The target is an OmpR/PhoB-type domain-containing protein from Klebsiella.

Target sequence: MLEEESVCHSEPTLYTIEGNIHFCPNENTLRNVIDGRTVTLLSTASECFKILIENQGRVISRDEMKELVWGKRGVIVSSNTFYQNMLNLRRGLKKVGAGKRLISTHYGKGVTIDNGLDITPIVTSVSNCSNL

The starting design is a minibinder of 71 residues: GKEEFLETIEQLVRQGRYNFQTGVNAAMREMGISLDKAQDIVFHVIMESMGDDDEEVVRKFRALLDEFERQ

Backbone model:
């Protein structure tokens, strides 16, 4: 007598960016798969990056990002916290050789990832959701 | 003003001392602007500069500040 597993859904565990860069949100890492360069991001910078990827093409304001990453947990942060996290992300992307325009800014409006970039989510295998 | 700020940025870059904080401090001091506005300006230029091109940094600051004068 066996119980069926009903859990089927999981979040992406990996994003491929222009083929050569792997971003792993659960590990907060960026990796260049061609040459092996690897960087670990601040965990909140990694969250900022995931939000930008999941909203590719949309300009995310400073205040919206502060709410999405920190505000949803009841944490109030200064604008400096936002800037430091975005700079951590930029530095990490540069270190692994990401393209120079991956993250764009619109002065007074926020940050975005251009729609023309090839970003592909990879979802790890889900638990056995057979027959569900 | 603007020209003094741009000169200061150029010096900071040459000295290897240009970064977000030194740029923000220079903007507030030389242009007399608020912290919030200084951070927005310097953040924009840093994020749009993906290299060590010193002349690109100063040119991007000038372009942004010239845009403000037209508004």
């Amino acid at each position: 007598m066996l119980e069926e597993e009903s859990v089927c859904h999981s979040e992406p565990t990996l994003y491929t960016i222009e083929g050569n860069i792997h971003f792993c949100p659960n590990e907060n890492t960026l990796r260049n798969v061609i040459d092996g360069r690897t960087v670990t991001l601040l965990s909140t910078a990694s969250e900022c990056f995931k939000i930008l990827i999941e909203n590719q093409g949309r300009v995310i304001s400073r205040d919206e990002m502060k709410e999405l990453v920190w505000g949803k947990r009841g944490v109030i942060v200064s604008s400096n916290t936002f800037y430091q996290n975005m700079l951590n992300l930029r530095r990490g992307l540069k270190k692994v050789g990401a393209g120079k325009r991956l993250i764009s800014t619109h002065y007074g409006k926020g940050v975005t990832i251009d729609n023309g970039l090839d970003i592909t989510p990879i979802v790890t295998s889900v638990s056995n959701c057979s027959n569900l | 003003g603007k020209e003094e700020f741009l000169e200061t940025i150029e010096q900071l870059v040459r000295q290897g001392r240009y970064n977000f904080q030194t740029g923000v401090n220079a903007a507030m001091r030389e242009m007399g602007i608020s912290l919030d506005k200084a951070q927005d300006i310097v953040f924009h230029v840093i994020m749009e500069s993906m290299g060590d091109d010193d002349e690109e940094v100063v040119r991007k600051f000038r372009a942004l500040l010239d845009e403000f004068e037209r508004q």

The site on the target combines a helical surface, including F82, Y83, M86, L87 and R90, with strand residues T105 and V111 and loop residues I103 and Y107. The binder meets it mainly through helix 3, flanked by helices 2 and 4. Every structure and binding outcome here is computed, and none comes from measurement.

## Variant 1: Q39->D + M47->V

In binder helix 3, Q39 rests against target Y83, and M47 against target R90, I103 and T105. If we introduce Q39->D + M47->V, we see far looser predicted binding. The complex cannot be modelled reliably, so the new contacts are unknown. Either the added charge or the shorter reach of valine could be responsible.

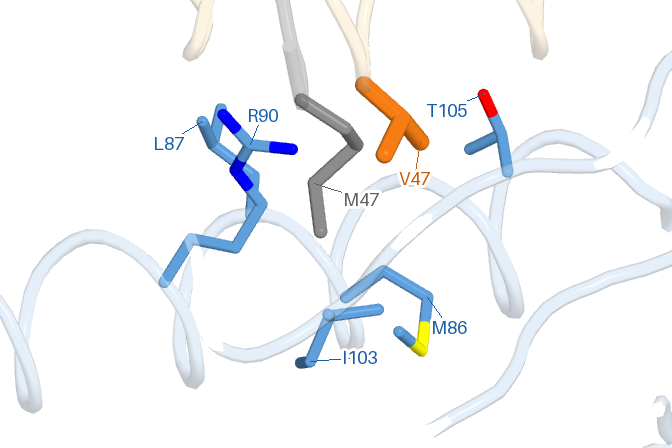
M47->V is shown with the old side chain in gray, the new one in orange, and target M86, L87, R90, I103 and T105 in blue. Each close-up shows one of several predicted models, with close polar atoms joined by dashes; the description keeps to bonds found in a majority of the models.

## Variant 2: F20->I + F68->V

Binder F20, in helix 2, touches target Y83 and L87, while F68, in helix 4, touches target Y107. For F20->I + F68->V, the prediction is that binding holds. Both target tyrosines stay in contact, but I20 does not reach L87. Binder M47 now meets that leucine, and binder I46 leaves target R90, so gains and losses may cancel.

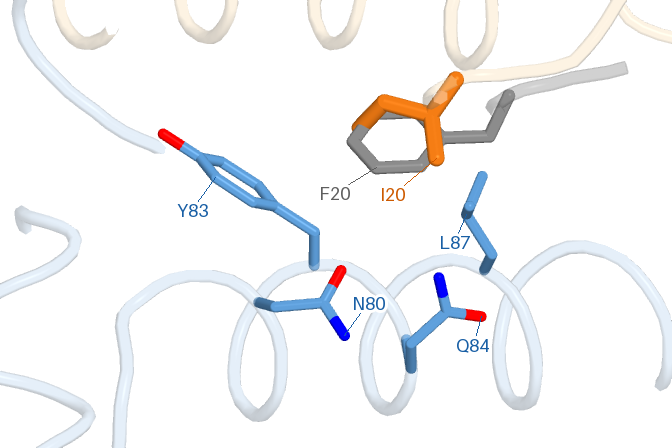
F20->I is shown beside target Y83 and L87.

## Variant 3: E48->A

Binder E48, in helix 3, hydrogen-bonds to the backbone and side chain of target T105. E48->A seems not to matter for predicted binding. Alanine gives up those bonds and only grazes target K100. The bonds may do little more than repay the cost of taking glutamate out of water.

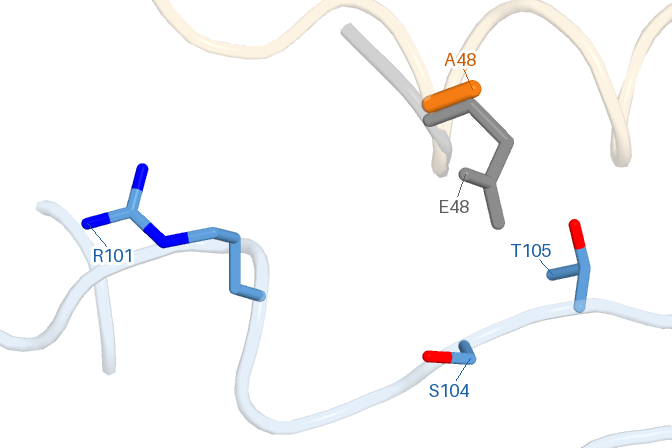
E48->A is shown with target R101, S104 and T105.

## Variant 4: F68->I

Binder F68 lies against target Y107. If F68->I is applied, predicted binding goes up, and this variant becomes the parent sequence, on which subsequent substitutions are made. Isoleucine keeps the contact, while binder M50 loses target K100. The branched side chain may fit the tyrosine better, though the contacts alone do not explain the gain.

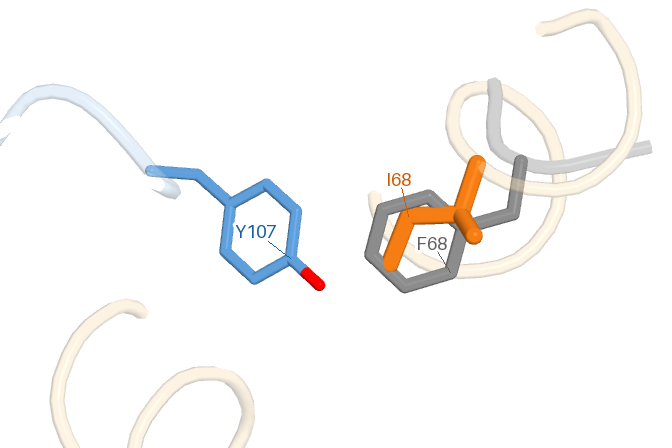
F68->I is shown against target Y107.

## Variant 5: E48->S

In the new parent sequence, binder E48 forms a salt bridge with target R101 as well as hydrogen bonds to T105. With E48->S, we see steady predicted binding. Serine makes no lasting contact with the target, which suggests that even the salt bridge brings little net benefit.

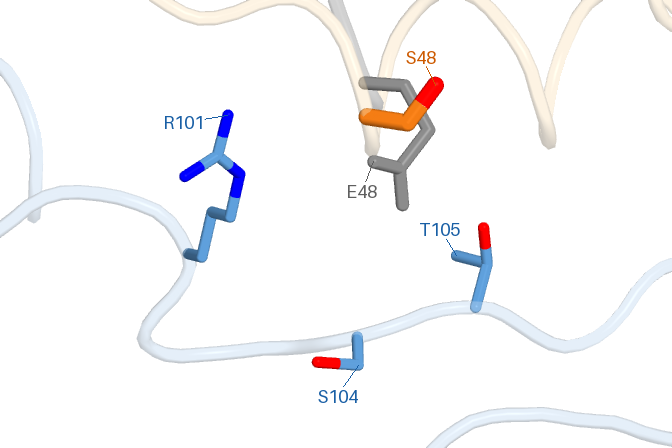
E48->S is shown near target R101, S104 and T105.

## Variant 6: F43->I

Binder F43, in helix 3, nestles among target F82, Y83, M86, L87, T105 and V111. The predicted consequence of F43->I is that binding worsens greatly. Isoleucine retains only Y83 and L87, and a salt bridge gained between binder D40 and target R62 does not compensate. The aromatic ring probably spans the gap between the target's helix and strands in a way that isoleucine cannot.

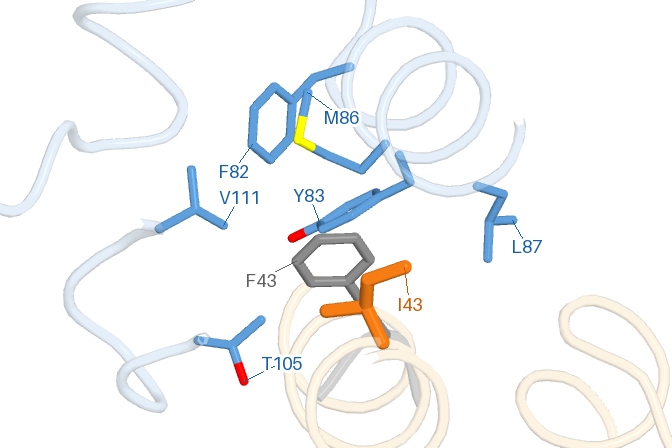
F43->I is shown among target F82, Y83, M86, L87, T105 and V111.

## Variant 7: H44->L

Binder H44, in helix 3, lies against target T105 and Y107 and hydrogen-bonds to the threonine. H44->L appears to make no difference to predicted binding. Leucine touches both residues without the hydrogen bond, and binder E48 loses its bond to the T105 backbone. Filling this space may matter more than polar pairing.

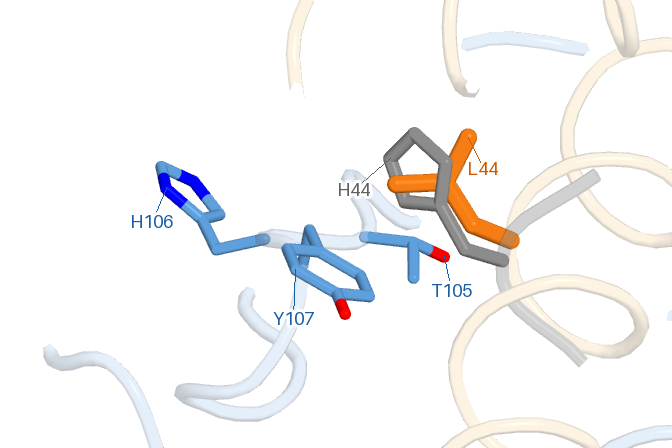
H44->L is shown with target T105, H106 and Y107.

## Variant 8: Q39->M + K60->Q

Binder Q39 touches target Y83, whereas binder K60, in helix 4, has no regular partner on the target. If Q39->M + K60->Q is applied, binding is expected to stay flat. Methionine keeps Y83 and adds target N80, Q60 remains unengaged, and binder M50 trades target R90 for K100. The added contact seems to offer little overall.

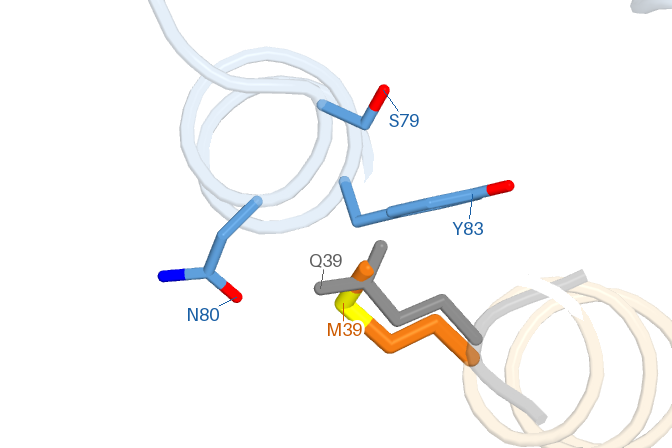
Q39->M is shown beside target S79, N80 and Y83.

## Variant 9: Q39->F

Here an aromatic ring replaces binder Q39 beside target Y83. If we introduce Q39->F, predicted binding remains steady. Phenylalanine reaches target N80 and Y83, but binder F43 and I46 both lose target L87, among other shifts. Contact gained at one spot may be paid for elsewhere along the helix.

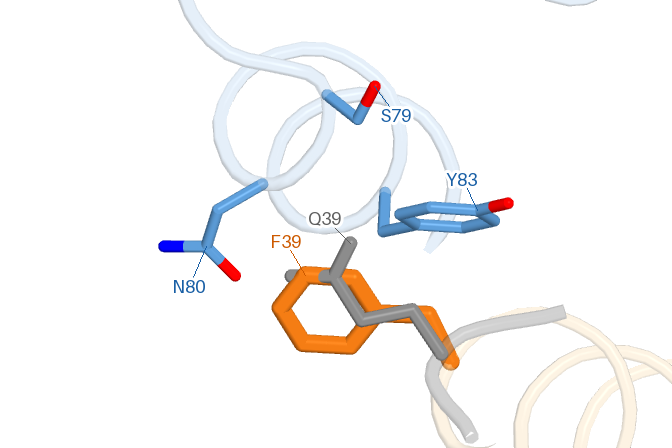
Q39->F is shown beside target S79, N80 and Y83.

## Variant 10: S49->D

Binder S49, at the end of helix 3, has no persistent target contact. For S49->D, computed binding holds. Aspartate only brushes target R90, and contacts with target L87 and T105 shift. An opposite charge nearby is apparently of little use when no salt bridge forms.

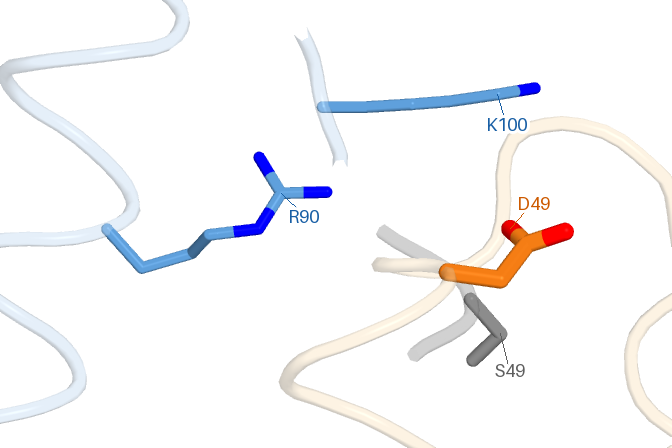
S49->D is shown near target R90 and K100.

## Variant 11: F43->L + S49->G

Binder F43 sits between the target's helix and strands, while binder S49 is unengaged. F43->L + S49->G seems to hurt predicted binding severely. Leucine keeps target Y83, M86 and L87 but loses F82, T105 and V111. The glycine backbone hydrogen-bonds to target R90, and binder H44 loses target Y107. The resemblance to F43->I points to an underfilled pocket, although glycine could also weaken the helix.

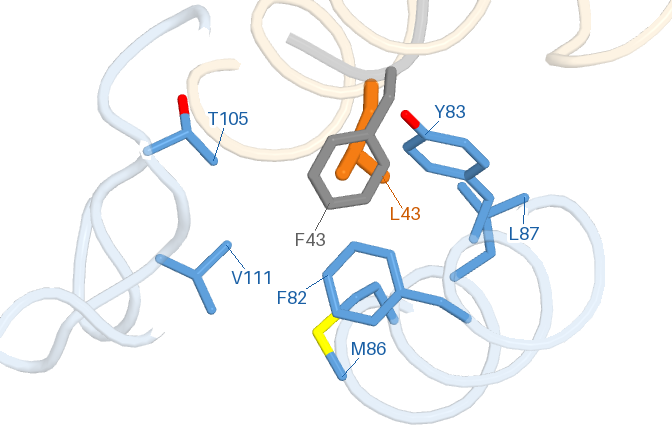
F43->L is shown among target F82, Y83, M86, L87, T105 and V111.

## Variant 12: I41->R

Binder I41, in helix 3, leans on target Y107. If I41->R is applied, modelled binding stays flat. Arginine preserves the contact and adds a hydrogen bond to the tyrosine. Its aliphatic stem probably stands in for isoleucine, while the cost of ordering a flexible side chain may offset the new bond.

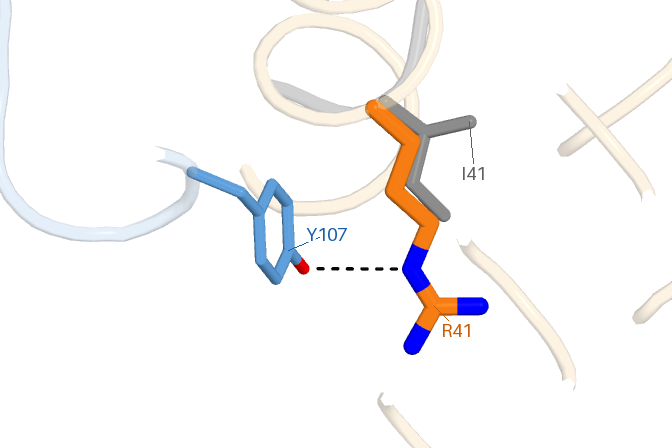
I41->R is shown against target Y107.

## Variant 13: E48->Q

Binder E48 pairs with target R101 and hydrogen-bonds to target T105. When we introduce E48->Q, predicted binding is steady. Glutamine keeps the bond to the threonine side chain but loses the backbone bond and the salt bridge. As with alanine and serine, the charge appears dispensable.

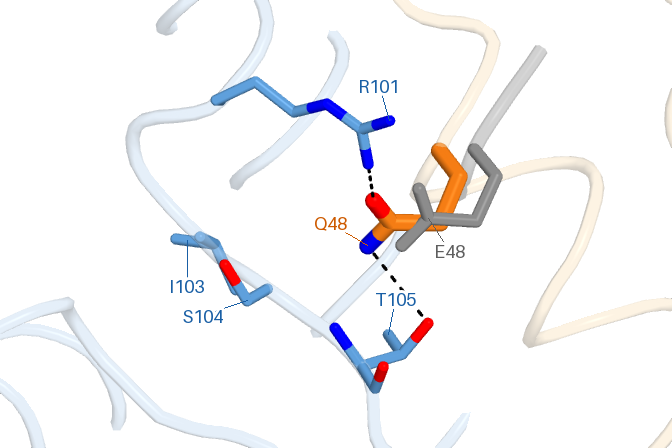
E48->Q is shown with target R101, I103, S104 and T105.

## Variant 14: D40->Q

Binder D40, in helix 3, touches only target Y107 in the parent sequence, lacking the bonds to target R62 and Y83 seen in the starting design. The predicted consequence of D40->Q is that binding improves, and the substitution joins F68->I in the parent sequence. Glutamine also touches only Y107, so the contacts leave the gain unexplained. A neutral amide may be easier to bury beside a ring, and glutamine generally suits a helix better than aspartate.

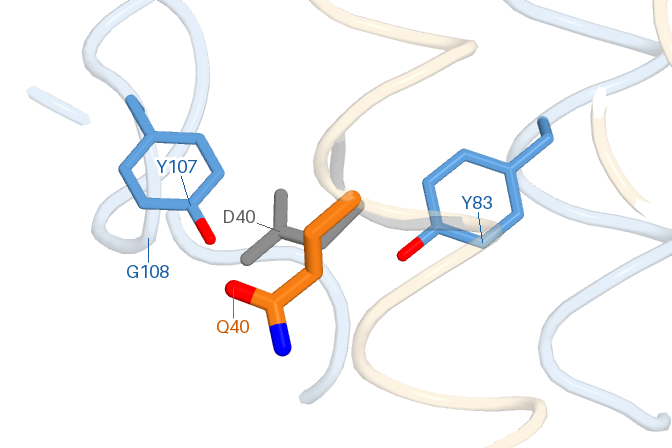
D40->Q is shown with target Y83, Y107 and G108.

## Variant 15: F20->T + H44->Y

Binder F20 covers target Y83 and L87, and binder H44 meets target T105 and Y107. F20->T + H44->Y seems to hurt predicted binding. Threonine merely skims target Q84, L87 and R91. Tyrosine keeps the histidine's neighbours without its hydrogen bond, and binder M47 loses target T105. Reduced hydrophobic cover at position 20 is a plausible cause, but neither substitution is tested alone.

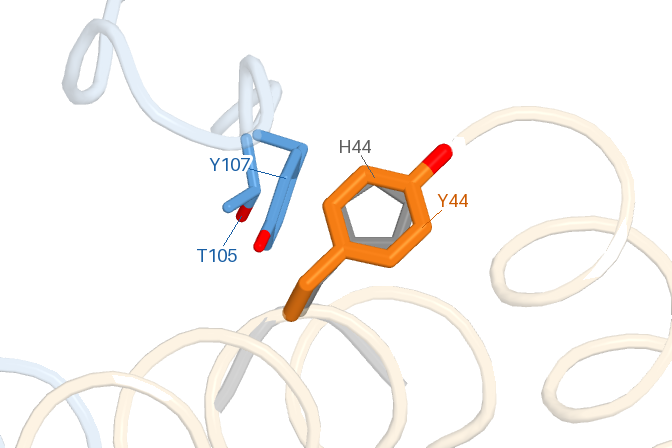
H44->Y is shown beside target T105 and Y107.

## Variant 16: M47->E + E48->S

Binder M47 now contacts target M86, L87, R90, I103 and T105, while binder E48 bonds to target R101 and T105. If M47->E + E48->S is applied, predicted binding goes down sharply. E47 forms a salt bridge with R90 but loses the methionine's other neighbours. S48 is unengaged, and binder I46 and M50 also lose contacts. Because E48->S alone is tolerated in an earlier parent sequence, the likely cause is a charge replacing a side chain on a largely nonpolar patch.

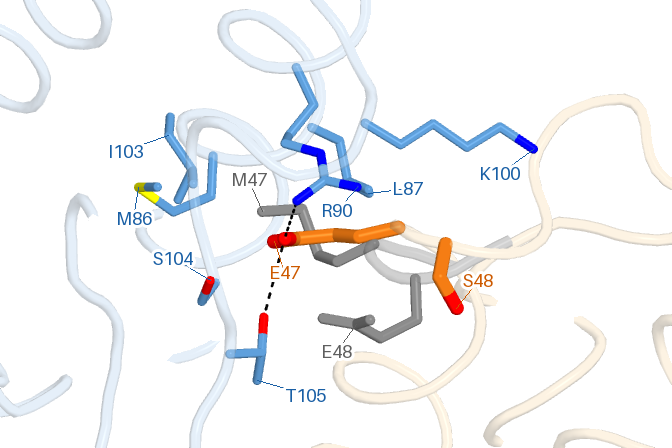
M47->E + E48->S is shown with target M86, L87, R90, I103 and T105.

## Variant 17: F20->L

The ring of binder F20 rests on target Y83 and L87. If we introduce F20->L, we see steady predicted binding. Leucine maintains both contacts, suggesting that a sizeable hydrophobic side chain suffices here without being aromatic.

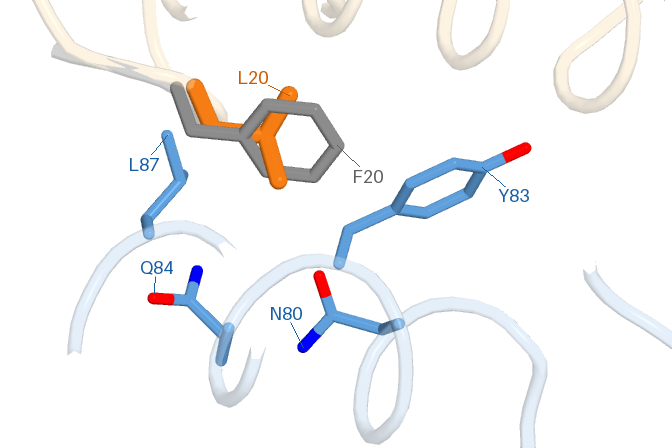
F20->L is shown beside target Y83 and L87.

## Variant 18: I46->M + D54->A

Binder I46, in helix 3, touches target L87, while D54, in helix 4, has no lasting target contact. For I46->M + D54->A, predicted binding improves, and both substitutions enter the parent sequence. Methionine still touches L87 and alanine remains unengaged, so no new contact explains the result. Methionine may fit more comfortably, or alanine may stabilize its helix, but their effects cannot be separated.

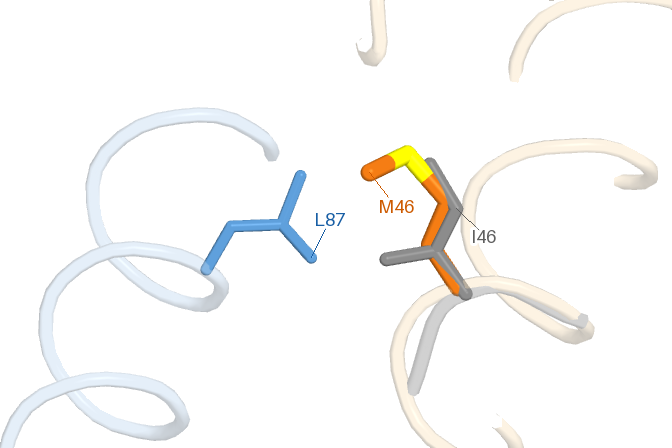
I46->M is shown against target L87.

## The resulting design

The best design overall is variant 18, which carries D40->Q + I46->M + D54->A + F68->I. It is predicted to bind far better than the starting design, and its interface is modelled with confidence.

Final sequence: GKEEFLETIEQLVRQGRYNFQTGVNAAMREMGISLDKAQQIVFHVMMESMGDDAEEVVRKFRALLDEIERQ

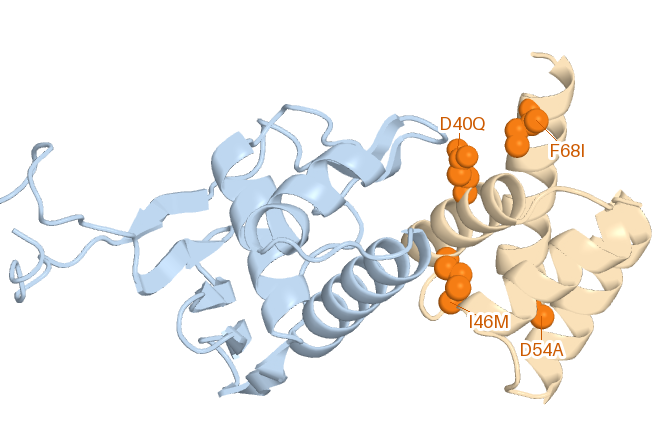
The final complex is shown with the target in pale blue, the binder in pale orange, and the side chains that differ from the start as orange spheres.

## What the target asks of a binder

The predictions favor a hydrophobic centre on binder helix 3. Phenylalanine at position 43 reaches from target F82 and Y83 across to T105 and V111, and methionine at 47 covers target M86, L87 and I103. Beside them, position 20 accepts phenylalanine, leucine or, in a paired substitution, isoleucine against target Y83.

Around target Y107, the predictions prefer glutamine to aspartate at binder position 40 and isoleucine to phenylalanine at 68. Methionine at 46 and alanine at 54 are favored as a pair. Binder positions 41 and 48 are more permissive, 44 accepts leucine, and 39 accepts large nonpolar side chains without benefit.

The changes to avoid are those found in the variants with weaker predicted binding: a smaller aliphatic residue at 43 and, less certainly because they occur only alongside other substitutions, a short or charged residue at 47 or a small polar one at 20. At this site, an added hydrogen bond or salt bridge is not expected to make up for lost hydrophobic fit.